Substitutions in a minibinder against a bacterial glycosyl hydrolase

Target, a bacterial glycosyl hydrolase: MHKLLLHPAVPGRVYQRNHFGIYRSDDFGDTWYAIHGGLDSDFGFGMALDYGDPDTCYVVPLSAKQGAFRATEGAFRVYRWKGGKRGWTGLTRGLPKEGAYLNVLREGMSSDTLNPCGVYVGTGTGQVFHSADAGNSWRTLAEYLPPVLSVSATVV

Starting binder: SKVYILFVHPELSEDGKTLEVFILVVDKNGRIVFSVLSKYSDVSEEEAERIVEEEIKKLEKRLEELN

Predicted starting complex, target first:
């Protein structure tokens, strides 16, 4: 299992990222259904939620092909899932459009409790991308850090 | 409300005897608020994971108390 997130606002709602893909449960993990349909890759480690919208989660798909494990494939995209018919949306505004072969670890992705939520992505090569608008646009917050194992945000 | 972002870089020494935990705290504009470097001796890999989690929690609590 790569990551497990419980949604604080909806009892029994759990999101899971594992070796086989991305799953959601609505019954405390008794049953699971796949939500990774429509992604370029269902592989990766990081995941974040929108704490104000229990039908929304975020991932960074990674590729294992090319022999360079577990990296993006030139364009750095965050994908946002919305339940129901909407599915996955590739979020690209303000993110690198080419030349980005970046890794995102299990704890390298998080969100805050604002509305709209902030979403944060840190990479193994020292970049941090931040959206203040639930993923609709992004900026580079930092780009010369040591490898980012973990990124989190605290609202005070 | 204020938002602080914590970047964490743990590093175990090559001889496996020292854990250094570097945490950088920035505000929402990317400006450095402070950084912390903590050092621990004779740390197992499992203990290293726990230590990192505890350091993050300590700083989160400190940020809450400062505001």
């Amino acid at each position: 299992m790569h990551k497990l997130l419980l949604h604080p606002a909806v009892p029994g709602r759990v999101y899971q990222r594992n070796h086989f893909g991305i799953y959601r449960s609505d019954d405390f993990g008794d049953t699971w259904y796949a939500i990774h349909g429509g992604l370029d890759s269902d592989f990766g480690f990081g995941m974040a939620l929108d704490y104000g919208d229990p039908d929304t989660c975020y991932v960074v798909p990674l590729s294992a092909k090319q022999g360079a494990f577990r990296a993006t494939e030139g364009a750095f995209r965050v994908y946002r899932w919305k339940g129901g018919k909407r599915g996955w949306t590739g979020l690209t505004r303000g993110l690198p459009k080419e030349g980005a072969y970046l890794n995102v670890l299990r704890e390298g992705m998080s969100s805050d409790t604002l509305n709209p939520c902030g979403v944060y992505v840190g990479t193994g090569t020292g970049q941090v991308f931040h959206s203040a608008d639930a993923g609709n646009s992004w900026r580079t917050l930092a780009e010369y850090l040591p490898p980012v194992l973990s990124v989190s945000a605290t609202v005070v | 409300s204020k938002v602080y972002i914590l970047f964490v870089h743990p590093e175990l020494s090559e001889d496996g005897k020292t854990l250094e935990v570097f945490i950088l705290v920035v505000d929402k504009n990317g400006r450095i608020v402070f950084s912390v470097l903590s050092k621990y001796s004779d740390v197992s890999e499992e203990e290293a994971e726990r230590i990192v989690e505890e350091e993050i929690k300590k700083l989160e609590k400190r940020l809450e108390e400062l505001n």

All structures and binding effects described here came from computed models of the complex, not from measurement.

Variant 1. K2->G/I5->S changed the binder's first strand, where K2 had formed a backbone hydrogen bond with target V156 and I5 had rested against target Y120 and L141. Compared with the parent sequence, the pair was predicted to reduce affinity. No reliable binding arrangement emerged. Serine gives up hydrophobic surface and glycine tends to loosen a strand, so either could have been responsible.

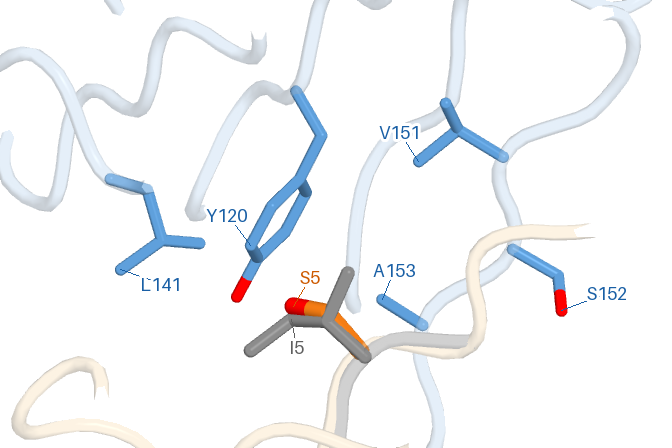
I5->S near target Y120, L141 and V151, with the old side chain in gray, the new one in orange and target residues in blue. Only one of the repeated predictions is pictured each time, with dashes for its possible hydrogen bonds; the text follows the consensus of the predictions, so the two can differ.

Variant 2. I5->Y/L63->V replaced the same isoleucine beside target Y120 and L141, along with a helix leucine that grazed target V156. Following these substitutions, the binder was expected to bind more weakly, and the model could not place it with confidence. Tyrosine may have been too bulky for the isoleucine's site, though this pair could not separate the two effects.

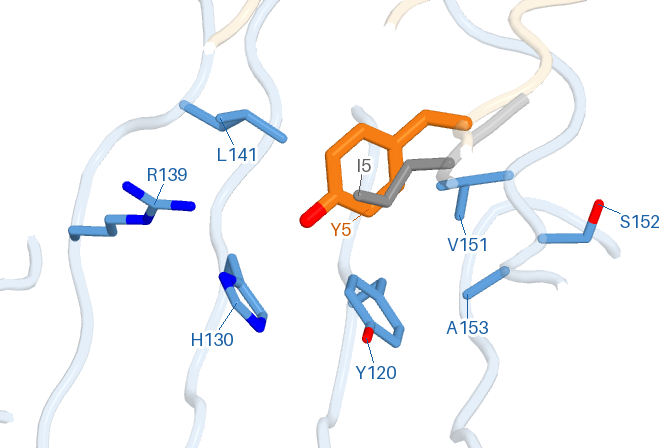
I5->Y among target Y120, H130, R139 and L141.

Variant 3. L6->K altered a first-strand residue whose backbone hydrogen-bonded to target S152. I read the prediction as a loss for binding. The complex had no dependable geometry, and the parent's contacts did not explain why, since lysine can make the same backbone bond.

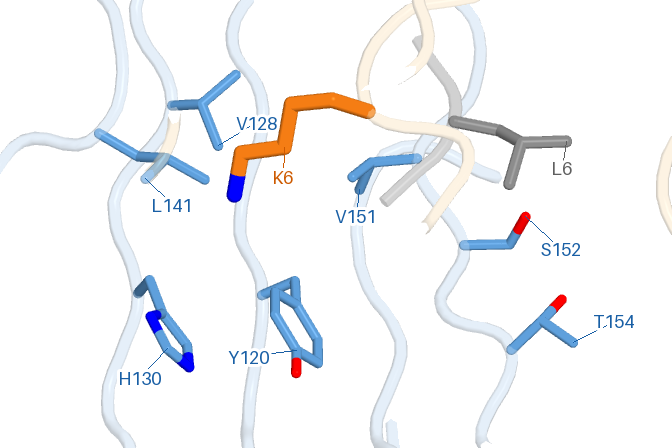
L6->K, overlaid on the parent's pose, near target V151, S152 and T154.

Variant 4. S1->G removed the binder's N-terminal side chain, at a residue only lightly in contact with target V155 and V156. At a quick pass, it seemed binding-neutral in the model. Glycine kept those faint contacts, although the backbone bond between binder V8 and target L149 disappeared. The serine probably contributed little, and it was retained.

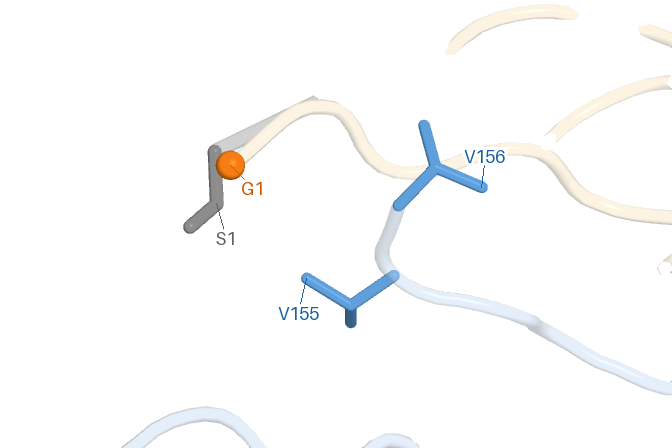
S1->G beside target V155 and V156.

Variant 5. E60->I/L63->R changed two helix residues, E60 having brushed target S152 and T154, and L63 target V156. The pair was predicted to preserve affinity and was not adopted. I60 just reached V156, R63 found no consistent partner, and the binder shifted. Binder K2 and Y4 lost their backbone bonds to target V156 and T154; I5 took over the T154 bond, and I5 replaced Y4 against V156, while Y4 moved to target L114. One strand pairing had apparently been traded for a comparable one.

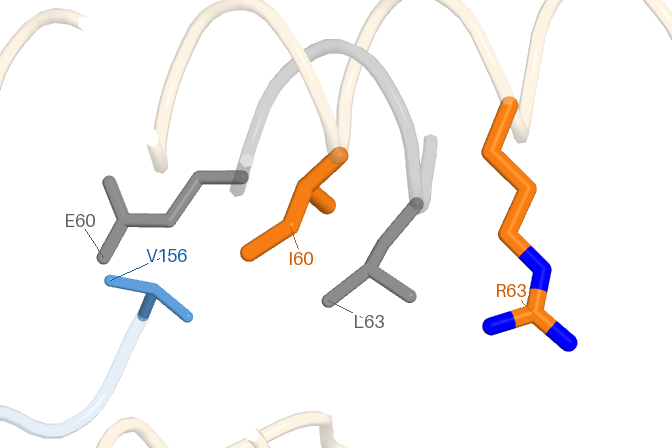
E60->I/L63->R near target V156, with the parent overlaid on the variant's pose.

Variant 6. F7->Y/V8->Y changed adjacent strand residues. F7 had lain against target V128, L145 and V151, while V8 had touched target S150 and made backbone bonds to L149 and S150. Afterwards, modelled binding was about as strong as before, so the parent stayed. Y7 lost V128 but kept the other two partners. Y8 leaned on L149 and S150, retaining only the S150 backbone bond. The added packing may have offset the losses.

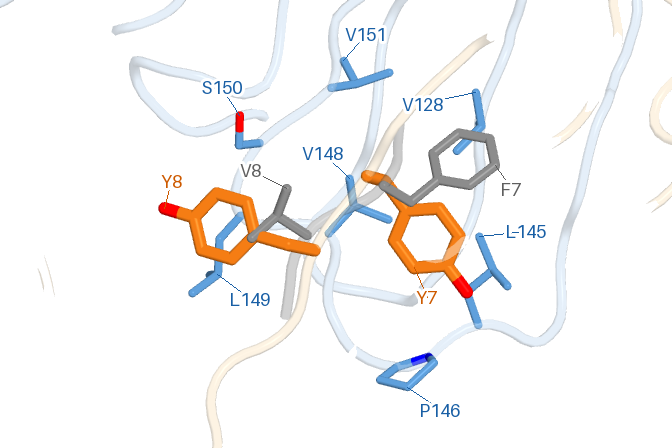
F7->Y/V8->Y with target V128, L145, L149, S150 and V151.

Variant 7. L63->F enlarged the helix residue that skimmed target V156. As I saw it, this was a non-event for predicted binding, and it was not kept. The ring settled against target T154, while binder E64 lost its contact with V156, which looked like an even exchange.

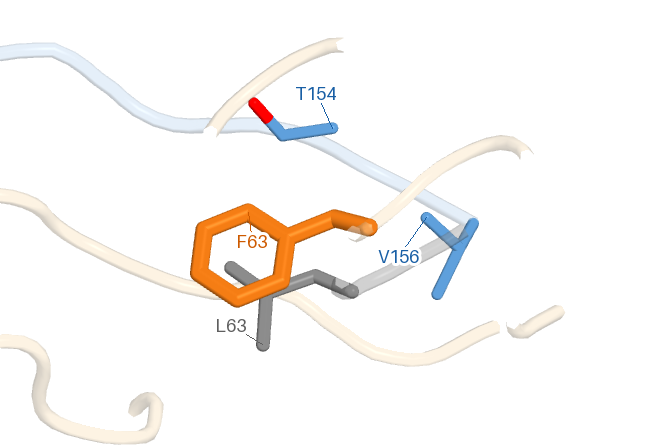
L63->F near target T154 and V156.

Variant 8. I5->Y, now alone, replaced the side chain lying against target Y120 and L141. On a first look, it seemed to hurt predicted binding. Again the binder could not be placed reliably, so tyrosine did not need the L63->V of variant 2 to cause a loss. The site probably suited a compact, branched hydrophobic residue better than a large ring with a hydroxyl.

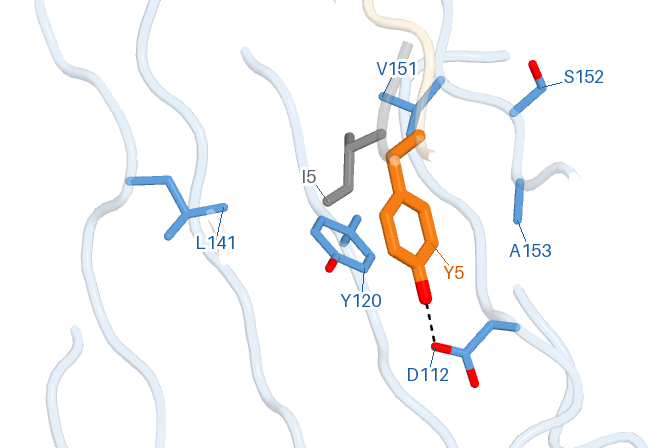
I5->Y near target D112, Y120, L141 and V151.

Variant 9. N67->A shortened the binder's C-terminal residue, which sat against target V156. Relative to the parent sequence, it was predicted to leave affinity about the same and was not adopted. Alanine made the same contact, suggesting that the amide was dispensable.

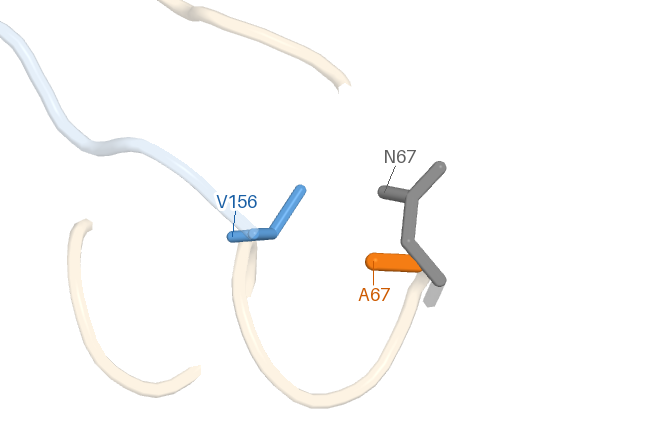
N67->A beside target V156.

Variant 10. V8->S put a small polar residue where valine had touched target S150 and formed backbone bonds with L149 and S150. With this substitution, the binder was predicted to bind much more strongly, and it became the parent sequence. S8 kept both backbone bonds and added hydrogen bonds to the side chain and backbone of S150. Binder F22 also came to rest on target P146, and binder V52 on target L149. The hydroxyl probably gave S150 a polar partner that valine could not supply, and the smaller side chain may have let the surfaces close together.

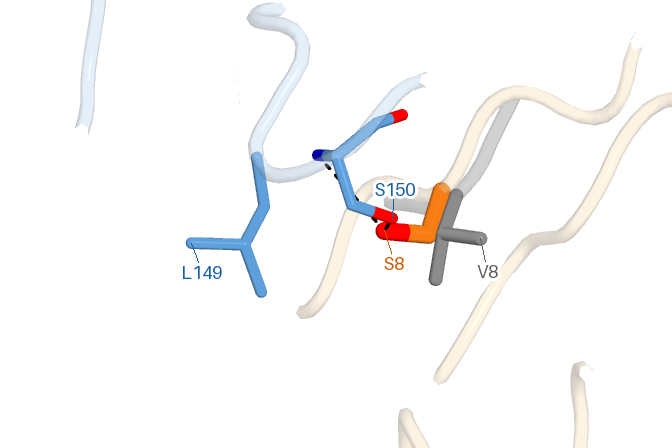
V8->S with target L149 and S150.

Variant 11. Y4->H/N67->T changed two residues that both lay against target V156, with Y4 also bonded through its backbone to target T154. I took the result as a large loss for predicted binding. H4 kept the backbone bond but no longer covered V156, T67 still touched it, and binder F22 lost target P146. Losing the tyrosine's broad hydrophobic face was a plausible cause, but neither substitution was tested alone.

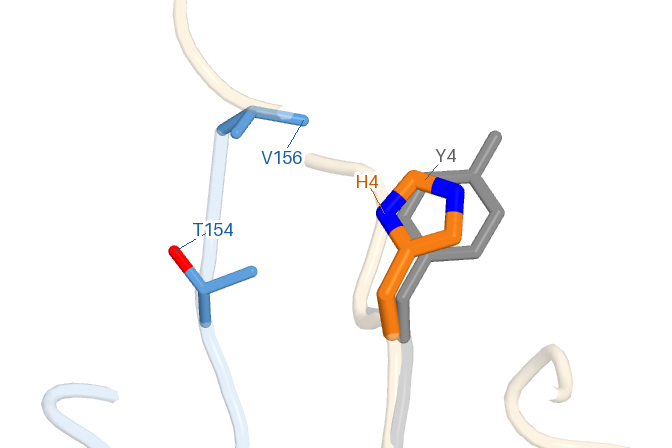
Y4->H near target T154 and V156.

Variant 12. S41->E added a negative charge in the binder's third strand, at a position without a consistent target contact. At a glance, it seemed neutral for computed binding and was not carried forward. Glutamate found no partner either, presumably because it lay too far from the target.

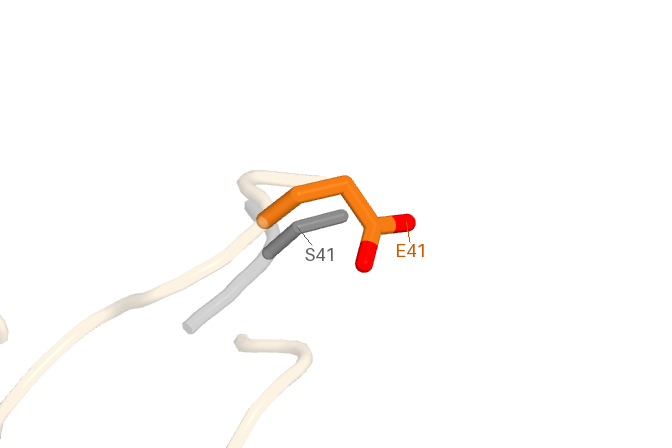
S41->E, with no target residue close enough to be drawn.

Variant 13. E64->S trimmed a helix residue that rested on target V156. Against the parent sequence, it was predicted to preserve affinity, and the parent stayed. Serine only brushed V156, so the glutamate's contact was probably worth little.

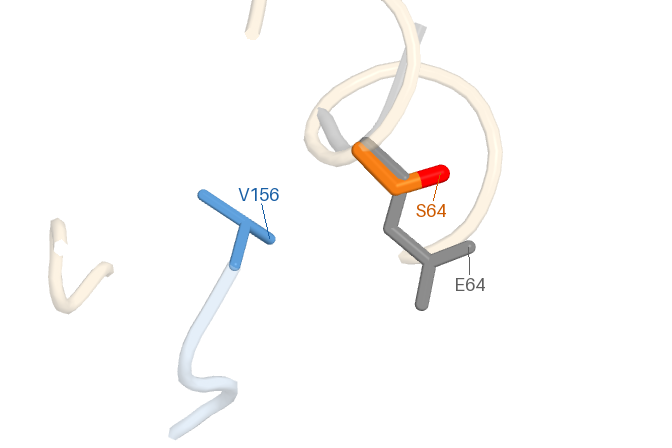
E64->S near target V156.

Variant 14. E64->A replaced the same glutamate beside target V156 with a small nonpolar residue. The modelled binder then bound about as strongly as before, and the substitution was not kept. Alanine hardly reached V156, while binder V3 picked up a contact with target L114. Position 64 appeared to tolerate small residues of either polarity.

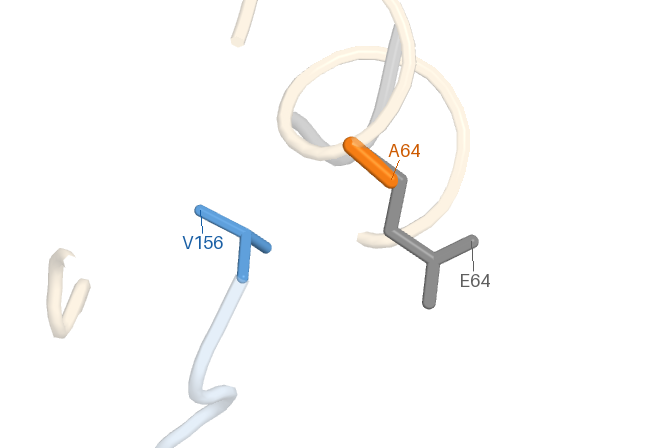
E64->A near target V156.

Variant 15. F7->I/E64->S replaced the ring lying against target V128, L145 and V151, together with the glutamate on target V156. To my eye this was a gain for predicted binding, and both substitutions entered the parent sequence. I7 kept V128 and L145 but exchanged V151 for V148. S64 grazed V156, and binder L63 gained contact with target T154. Because E64->S alone had been neutral on the same parent, F7->I was the likely source of the gain. A branched aliphatic side chain may have fitted these valines and the leucine better than a ring, and isoleucine also favors strands.

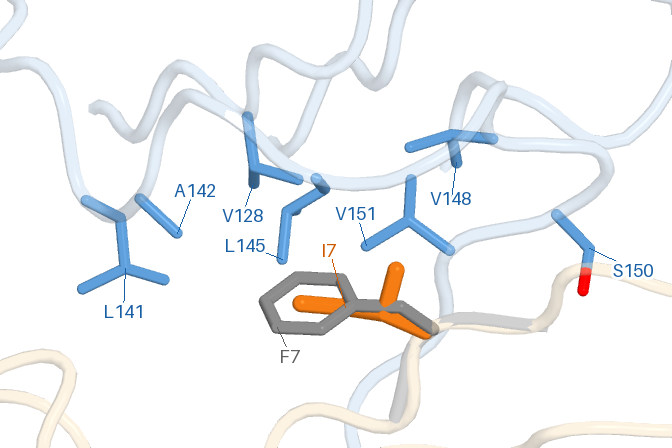
F7->I among target V128, L145, V148 and V151.

Variant 16. L6->K was applied to the current parent, where L6 still made its backbone bond to target S152. On a quick reading, it seemed to hurt modelled binding. This time the binder could be placed: K6 kept the backbone bond, lay against S152, and added hydrogen bonds to target S152 and T154. Those contacts did not explain the loss. Partly burying a charge, or giving up leucine's packing within the binder, might account for lysine's results both here and in variant 3.

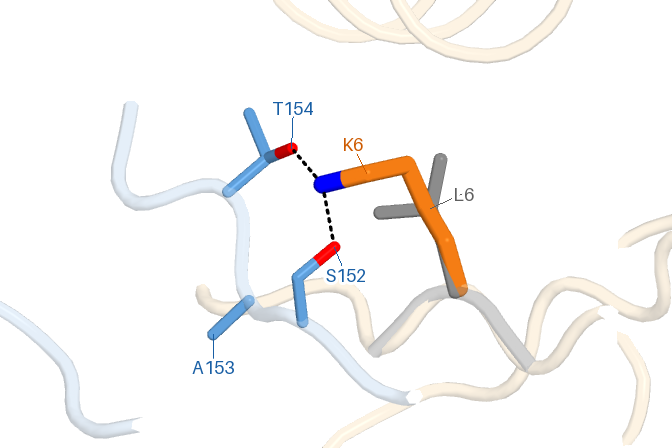
L6->K with target S152, A153 and T154.

Variant 17. V3->L/I5->F enlarged two first-strand residues, V3 having touched target L114 and I5 target Y120 and L141. Compared with the parent sequence, the pair was predicted to reduce affinity sharply. L3 left L114 and made only glancing contacts with target Y120, H130 and A153 through V155. F5 kept both partners and added H130. Crowding by the ring would agree with the tyrosine variants, but V3->L could equally have contributed.

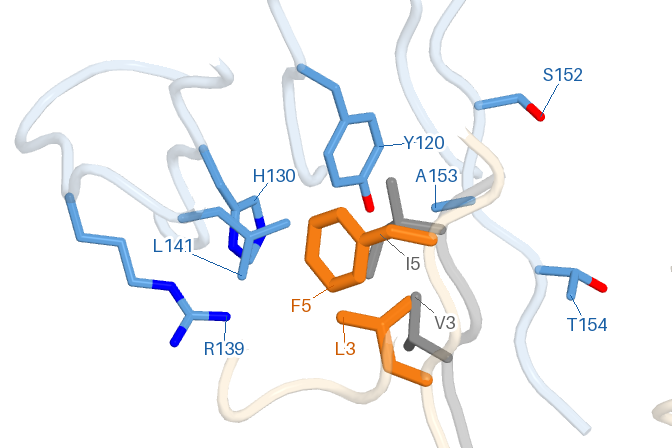
V3->L/I5->F near target Y120, H130, L141 and A153.

Variant 18. K28->R exchanged basic residues in a binder loop whose backbone hydrogen-bonded to target R139. Following the substitution, the binder was expected to bind as strongly as before, and lysine was retained. Arginine made the same bond, as was natural for a contact that did not use the binder's side chain.

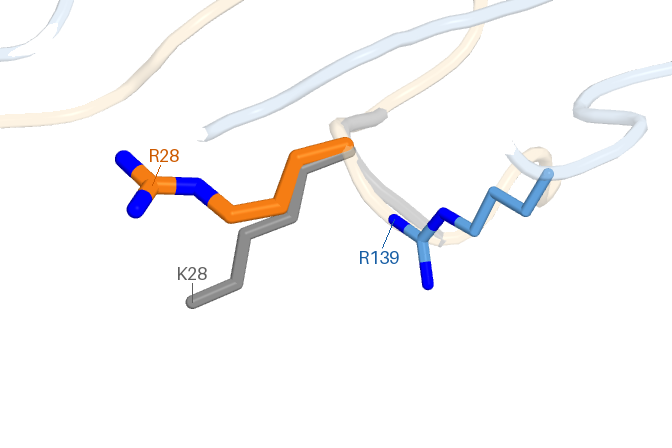
K28->R beside target R139.

Variant 19. P10->A replaced a first-strand proline that lay against target L149. I judged it a gain for predicted binding, and it became the parent sequence. Alanine only skimmed L149, but binder V26 gained contact with target L141. The local contacts did not explain the improvement. Removing proline's backbone constraint may have let the binder's sheet settle more closely against the target.

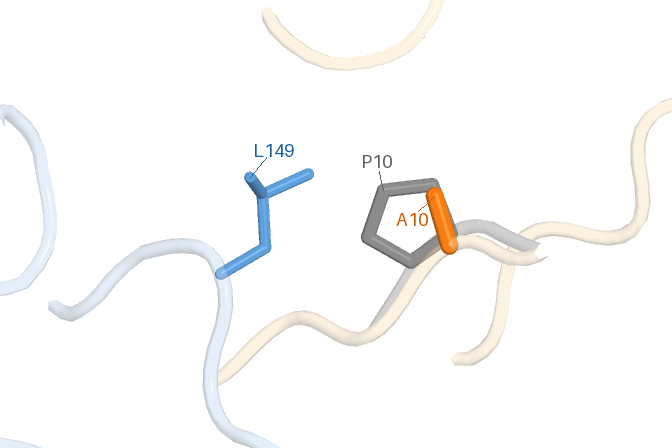
P10->A beside target L149.

The best design was variant 19, carrying F7->I/V8->S/P10->A/E64->S. It had a confidently modelled interface and was predicted to bind far better than the starting binder.

Final binder: SKVYILISHAELSEDGKTLEVFILVVDKNGRIVFSVLSKYSDVSEEEAERIVEEEIKKLEKRLSELN

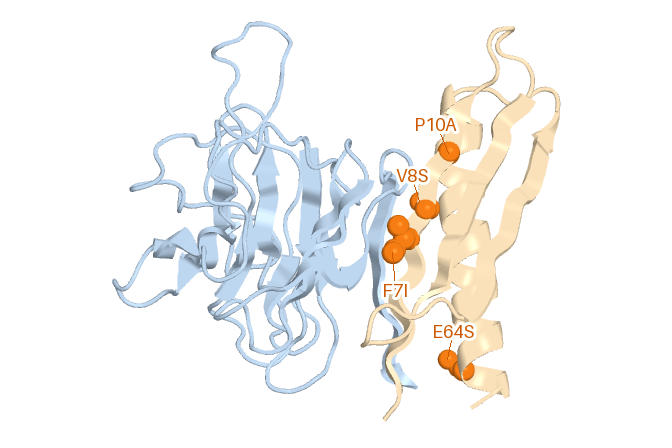
The whole final complex, with the target in pale blue, the binder in pale orange and the side chains that differ from the start as orange spheres.

The predictions favored a binder whose first strand paired with the target's C-terminal strand, through backbone bonds from binder positions 2, 4, 6 and 8 to target V156, T154, S152, S150 and L149. Along that strand, they favored isoleucine at position 5 against target Y120 and L141, and isoleucine at position 7 against target V128, L145 and V148. Position 8 did best with serine hydrogen-bonded to target S150, the clearest single gain, and position 10 did better with alanine than proline. Binder Y4 over target V156, and V3, looked worth keeping, although the evidence came only from paired substitutions.

Further support came from binder H9 at target P146 and P147, binder F22, V26 and V52 at target P146, L141 and L149 respectively, and binder E60 and L63 near target T154. Binder E49 formed a salt bridge with target R106, though it and binder E53 lay close to the like-charged target E107; neither position was varied.

The predictions disfavored tyrosine at position 5 and lysine at position 6, even when the lysine added hydrogen bonds. Serine and phenylalanine at position 5 also appeared only in variants with weaker predicted binding. Binder positions 1, 28, 41, 63, 64 and 67 tolerated the single substitutions tried, but none of those improved predicted binding on its own.